The target, the MerR-type helix-turn-helix domain of Pseudomonas aeruginosa MerD: AYPVSRLALDAGVSVHIVRDYLLRGLLRPVACTPGGYGLFDDAALQRLCFVRAAFEAGIGLDALARLCRA

The starting binder, a nanobody numbered sequentially along its chain: EVQLVESGGGLVKPGGSLRLSCAASGFTDRTLLEAWFRQAPGKEREFVSAISDADPISYADSVKGRFTISRDNAKNSLYLQMNSLRAEDTAVYYCARLAAPRIGGAPGVVFYWGQGTLVTVSS

Predicted starting complex, target first:
């Protein structure tokens, strides 16, 4: 598991984008540190890559939230 | 070789129906999303509908209640039933698939696109 900065780096996006997706429910951390910071795994990275590719293809964030609820 | 081939486009009068099909072949990777997009002359490509690998479905607001997406995993095919067609539905419709390559277990994704099928809705 790794912090949001590493997740953003590995996905090639800004931390702002990752935090926006967290607020929108498009991503979830796998755990939190005692300090309250989110921790992420390779499943979260896959989800972020999926959401970014779909968004860049033209799927709006509301539609993506619906597609990710499974 | 990976291919997506759309069919079922044509000319139809307002109020009519068409069913689009998309046959997929050559995919060995995990499919994360199957989708329809469309592009009208002089406009940007826009989202129509999608179904994810966990089965949730989403529609663009402009087509809700008129279009139905479905898939047949045994035939590796995606469908779009279009009812109550309107002139503004005129566009080239593209089938698309978002896949996760299995190479090295890396979490990347690749979008694949068909070449499109023309739907014309005109009196």
């Amino acid at each position: 598991a790794y912090p949001v900065s590493r997740l953003a780096l590995d996905a090639g996006v800004s931390v702002h984008i990752v935090r926006d997706y967290l607020l929108r429910g498009l991503l979830r951390p796998v755990a939190c540190t005692p300090g309250g910071y989110g921790l992420f795994d390779d499943a979260a990275l896959q989800r972020l890559c999926f959401v970014r590719a779909a968004f860049e293809a033209g799927i709006g964030l509301d539609a993506l939230a619906r597609l990710c609820r499974a | 070789e990976v291919q997506l081939v759309e069919s079922g486009g044509g000319l139809v009068k307002p109020g009519g129906s068409l069913r689009l099909s998309c046959a997929a072949s050559g995919f060995t990777d995990r499919t994360l999303l199957e989708a329809w997009f469309r592009q009208a002359p002089g406009k940007e490509r826009e989202f129509v509908s999608a179904i994810s690998d966990a089965d949730p479905i989403s529609y663009a607001d402009s087509v809700k209640g008129r279009f139905t997406i479905s898939r047949d995993n045994a035939k590796n095919s995606l469908y779009l039933q279009m009812n109550s067609l309107r002139a503004e539905d005129t566009a080239v419709y593209y089938c698309a698939r978002l896949a996760a390559p299995r190479i090295g277990g890396a979490p990347g994704v690749v979008f694949y696109w068909g070449q499109g099928t023309l739907v014309t809705v005109s009196s």

The site was largely helical and hydrophobic. Target Phe50 lay against binder Leu32 and Leu33 of CDR1 and Leu98 of CDR3. CDR2 covered the region around target Leu67, CDR3 ran from target Leu45 to Ala57, and the binder's framework residues Phe37 and Phe47 met target Ile59. All structures and effects on binding described here were computed, not measured.

The first mutant, p.Ala99Val/p.Ala100Leu in CDR3, probably lowered predicted binding. Binder position 99 had no stable partner before or after, while Leu100 rested against target Gln46, which alanine had only grazed. Binder Pro107 shifted from target Gln46 to Cys49, suggesting that the added bulk displaced the loop.

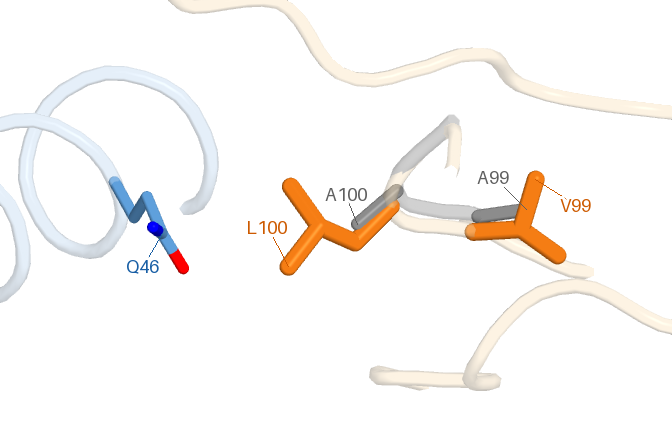
Substitutions p.Ala99Val/p.Ala100Leu near target Gln46, with old side chains gray, new ones orange and target residues blue. Each close-up shows one of several predicted models, with close polar atoms joined by dashes; the text goes by what most predictions agree on, which may be fewer bonds.

For modelled binding, p.Gly108Asn in CDR3 was inconsequential. Glycine had brushed target Gln46, and asparagine found no lasting partner for its amide. The starting design remained the parent sequence.

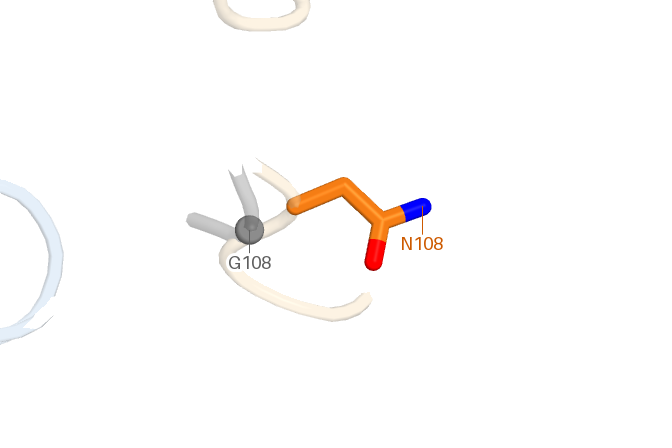
Substitution p.Gly108Asn, with no target residue near enough to be drawn.

Per the model, p.Phe111Trp in CDR3 enhanced recognition of the target. Tryptophan kept phenylalanine's contacts with target Ala53, Ala54 and Ala57 and added a hydrogen bond to the Ala53 backbone. Alanines leave room for a broad ring, and indole offers an NH donor that phenylalanine lacks. This mutant became the parent sequence.

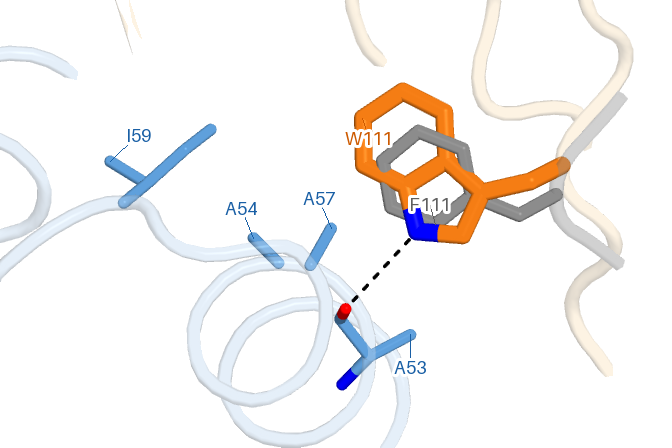
Substitution p.Phe111Trp with target Ala53, Ala54, Ala57 and Ile59.

The CDR2 pair p.Pro56Ile/p.Ser58Ala appeared to improve predicted binding slightly. Binder position 56 moved from target Leu67 to Arg66, while Ala58 kept serine's contacts with target Ala63 and Leu67, a nonpolar patch that may suit a methyl group. Binder Ser52 lost its hydrogen bond to the target Leu67 backbone. Both substitutions were carried forward, their separate contributions unknown.

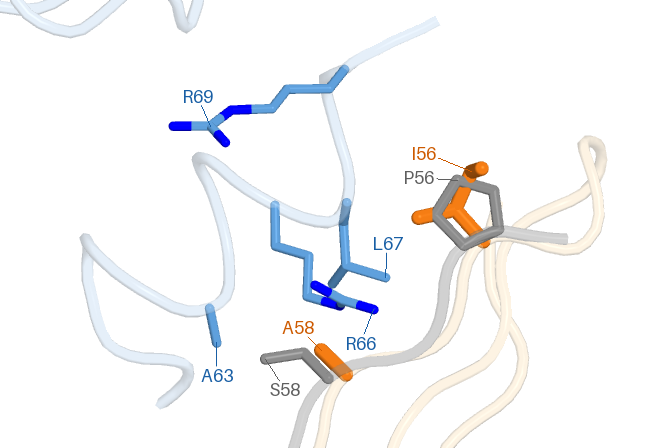
Substitutions p.Pro56Ile/p.Ser58Ala with target Ala63, Arg66, Leu67 and Arg69.

With p.Ala106Leu/p.Val109Ala in CDR3, computed binding went up. Binder Leu106 reached target Asp10 and Leu45, where alanine had made no stable contact, and Ala109 stayed against target Cys49. Target Gln46 gained a contact with binder Leu32 and a hydrogen bond with the binder Gly108 backbone. A longer side chain at one position and a shorter one nearby may have seated the loop better. Both entered the parent sequence.

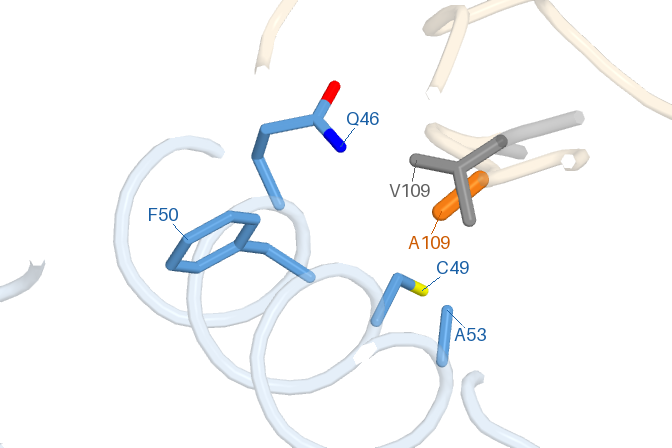
Substitution p.Val109Ala with target Gln46, Cys49, Phe50 and Ala53.

On this new background, p.Ala99Val/p.Ala100Leu was harmful to predicted binding. Binder Val99 again found no partner, and Leu100 leaned on target Gln46. That glutamine lost its new links to binder Leu32 and Gly108, and binder Leu106 left target Leu45.

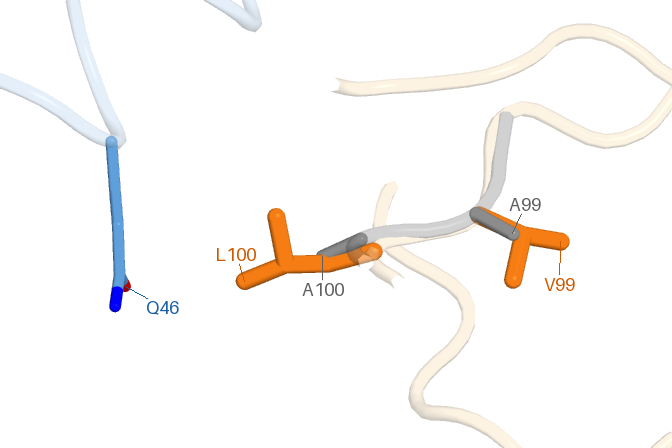
Substitutions p.Ala99Val/p.Ala100Leu beside target Gln46.

Per the model, p.Ala100Leu alone greatly impaired recognition. Like alanine, the leucine only skimmed target Gln46, but binder Leu32 lost that residue and binder Leu106 lost both target Asp10 and Leu45. The harm therefore did not require a change at position 99, and it plausibly came from disturbing the neighboring contacts.

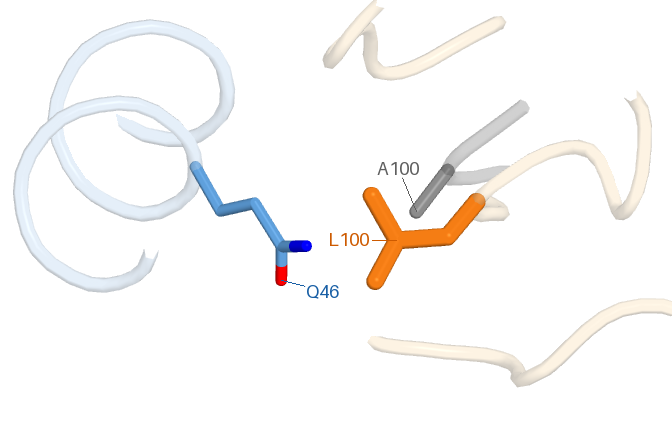
Substitution p.Ala100Leu beside target Gln46.

The mutant p.Ser52Thr/p.Ala100Leu appeared to weaken modelled binding. Binder Thr52 and Leu100 made fuller contact with target Leu67 and Gln46, respectively, and binder Arg30 hydrogen-bonded to that glutamine. However, binder Leu32 and Pro107 came away from it, and binder Leu106 left target Leu45.

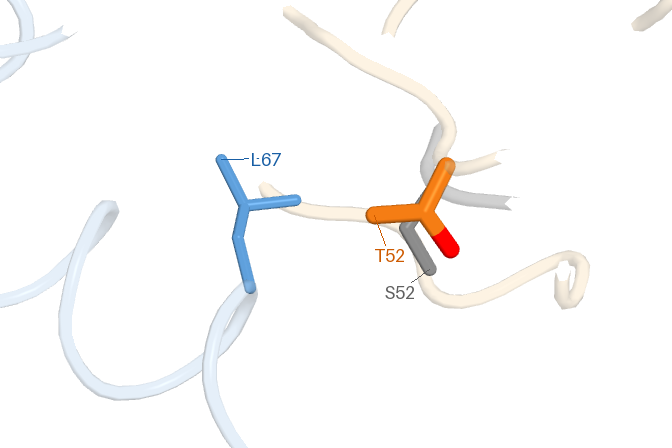
Substitution p.Ser52Thr beside target Leu67.

With p.Ser52Thr alone, predicted binding stayed put. Threonine, one methyl group larger, settled against target Leu67 where serine had scarcely reached, without evident benefit. This pointed to Leu100 as the liability in the preceding pair. The parent sequence kept Ser52.

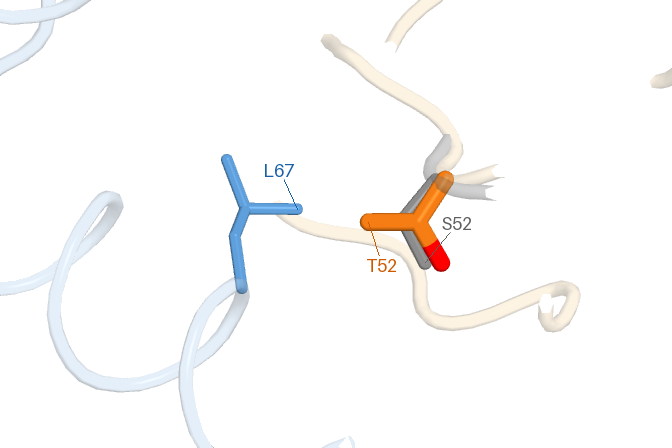
Substitution p.Ser52Thr with target Leu67.

For computed binding, p.Leu106Arg/p.Gly108His made little difference. Binder Arg106 preserved the contacts with target Asp10 and Leu45, as its long aliphatic stem allows, and hydrogen-bonded to the Asp10 backbone. Binder His108 only grazed target Gln46 and Cys49 and lost glycine's backbone hydrogen bond. Gains and losses may have cancelled, and neither substitution was kept.

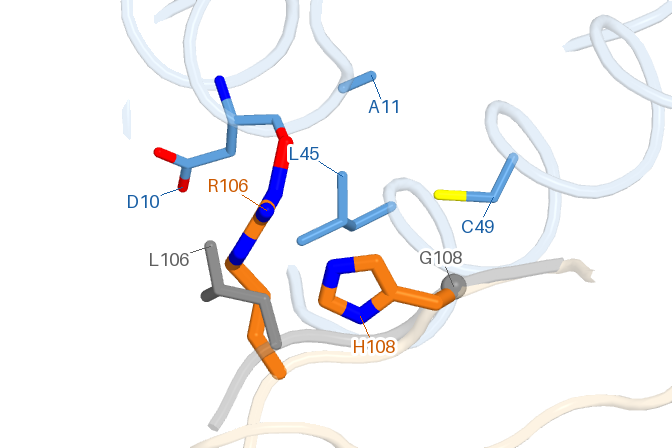
Substitutions p.Leu106Arg/p.Gly108His with target Asp10, Ala11, Leu45 and Cys49.

Per the model, the reversion p.Trp111Phe left recognition intact. Phenylalanine still covered target Ala53 and Ala57 but gave up the backbone hydrogen bond and the contact with target Ile59. The contacts did not explain why tryptophan's earlier advantage was absent here, though its hydrogen bond seemed dispensable on this background. Trp111 stayed in the parent sequence.

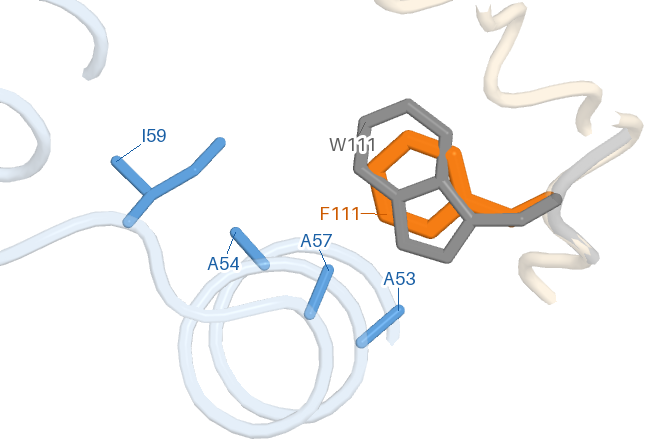
Substitution p.Trp111Phe with target Ala53, Ala54, Ala57 and Ile59.

The pair p.Leu106Lys/p.Gly108Phe appeared to have no effect on predicted binding. Binder Lys106 merely brushed target Asp10 and no longer met Leu45, while Phe108 retained the backbone hydrogen bond to target Gln46. That bond thus did not require glycine, and leucine's packing could be spared in this combination. The pair was not adopted.

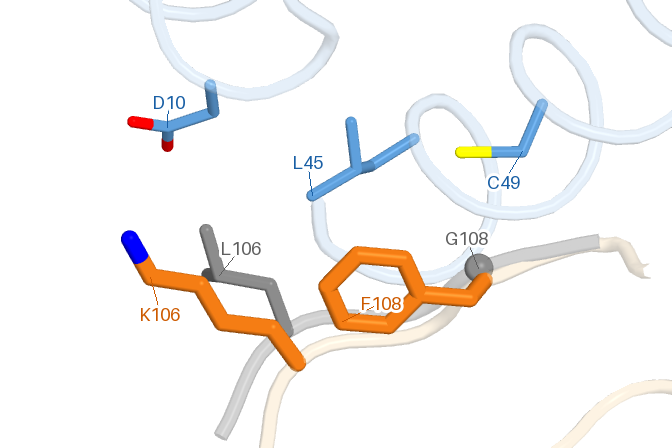
Substitutions p.Leu106Lys/p.Gly108Phe with target Asp10, Leu45 and Cys49.

With p.Thr31Ile/p.Ser52Thr, modelled binding held level. Binder position 31 in CDR1 had no lasting contact as either residue, so the added hydrophobic surface went unused. Thr52 again met target Leu67, and the parent sequence was unchanged.

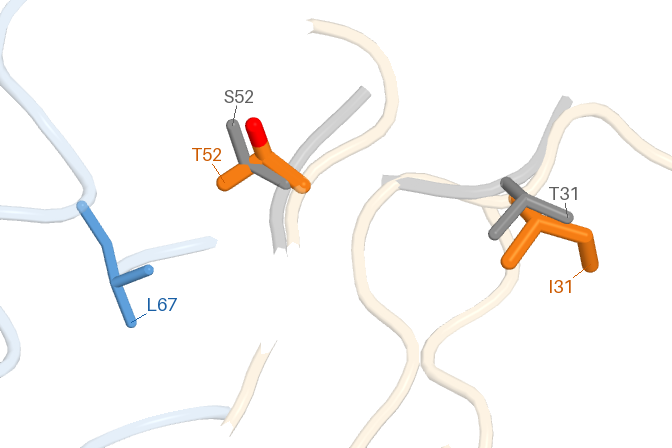
Substitutions p.Thr31Ile/p.Ser52Thr with target Leu67.

For predicted binding, p.Ile56Tyr was neutral. Tyrosine exchanged isoleucine's contacts with target Arg66 and Leu67 for one with Arg69. Target Arg66 lost a hydrogen bond to the binder Ile57 backbone but gained contact with binder Ala58. This edge of the site seemed to accept several arrangements, and Ile56 was retained.

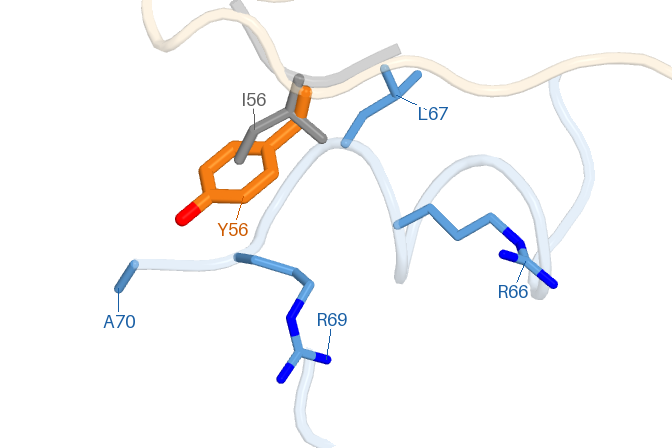
Substitution p.Ile56Tyr with target Arg66, Leu67, Arg69 and Ala70.

Per the model, p.Ala100Leu/p.Gly108His left recognition about the same. Binder Leu100 lay against target Gln46, His108 lost glycine's hydrogen bond to it, and binder Leu106 left target Leu45. Binder Arg30 bonded to the glutamine instead, but it had also done so in the poorer p.Ser52Thr/p.Ala100Leu mutant. The contacts therefore did not explain why leucine was tolerated here. The pair was set aside.

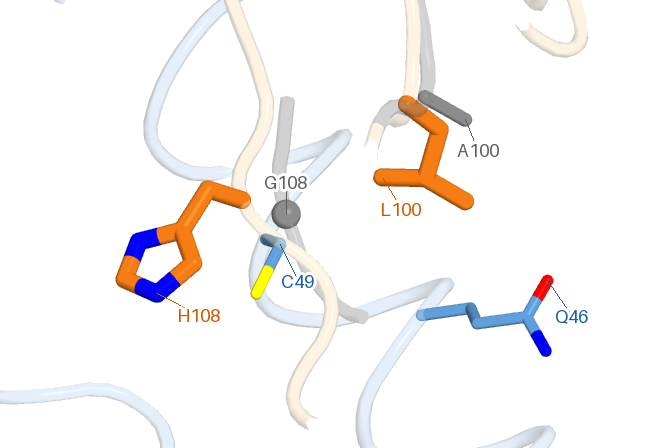
Substitutions p.Ala100Leu/p.Gly108His with target Gln46 and Cys49.

The substitution p.Trp111Leu appeared to impair computed binding. Leucine hardly reached target Ala57 and lost target Ala53 and Ile59, along with the hydrogen bond. Since phenylalanine had been tolerated without that bond, this patch probably called for a broad aromatic face more than for hydrophobicity alone.

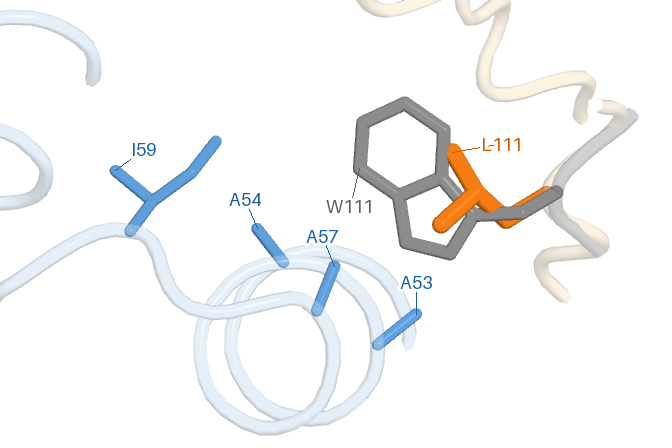
Substitution p.Trp111Leu with target Ala53, Ala54, Ala57 and Ile59.

With p.Ala100Asn/p.Gly108His, predicted binding went down. Binder Asn100 formed a hydrogen bond to target Gln46, but binder Leu32 and position 108 lost their hold on that residue, and binder Leu106 left target Asp10 and Leu45. The new polar contact apparently did not repay the disturbance around it.

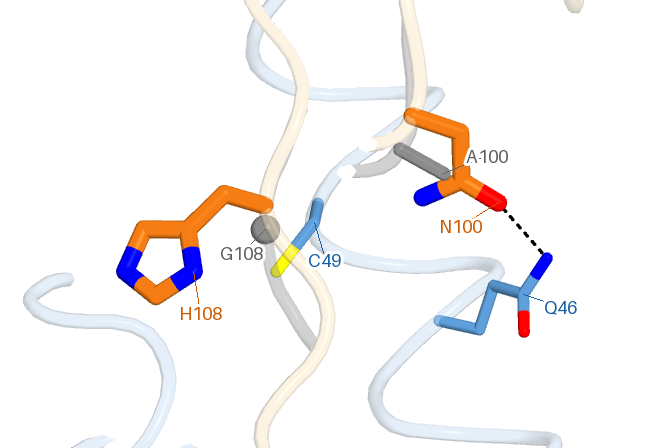
Substitutions p.Ala100Asn/p.Gly108His with target Gln46 and Cys49.

The best design carried p.Pro56Ile/p.Ser58Ala/p.Ala106Leu/p.Val109Ala/p.Phe111Trp. Its interface was modelled with confidence, and it was predicted to bind far better than the start.

Its sequence: EVQLVESGGGLVKPGGSLRLSCAASGFTDRTLLEAWFRQAPGKEREFVSAISDADIIAYADSVKGRFTISRDNAKNSLYLQMNSLRAEDTAVYYCARLAAPRIGGLPGAVWYWGQGTLVTVSS

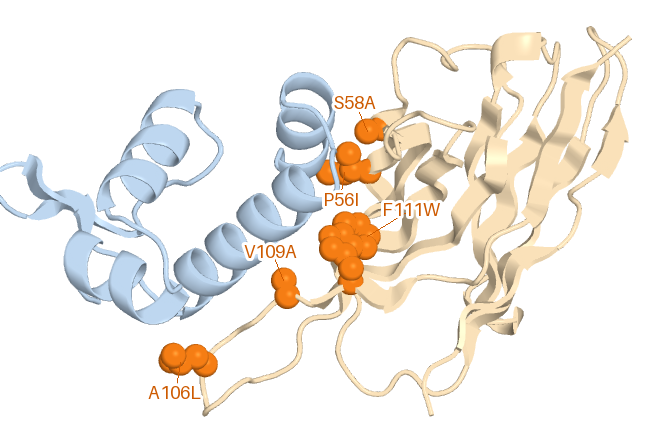
The final complex, with the target pale blue, the binder pale orange and side chains that differ from the start as orange spheres.

Overall, the predictions favored a hydrophobic center, with binder Leu32, Leu33 and Leu98 around target Phe50, and binder Phe37, Phe47 and Trp113 along target Ala57, Ile59 and Ala63, although these positions were never varied. At binder position 111 they favored an aromatic ring over target Ala53 and Ala57, with tryptophan matching or beating phenylalanine. In CDR2 they slightly preferred nonpolar Ile56 with small Ala58 near target Arg66 and Leu67.

In CDR3 they favored a long side chain at 106 together with alanine at 109. Leucine served at 106, as did arginine or lysine when paired with substitutions at 108. In the best design this loop also supplied a backbone hydrogen bond from Gly108 to target Gln46 and a salt bridge from Arg102 to target Asp42. The predictions argued against leucine at binder position 111 and against enlarging binder Ala100, where larger residues never helped and were tolerated only as leucine alongside His108.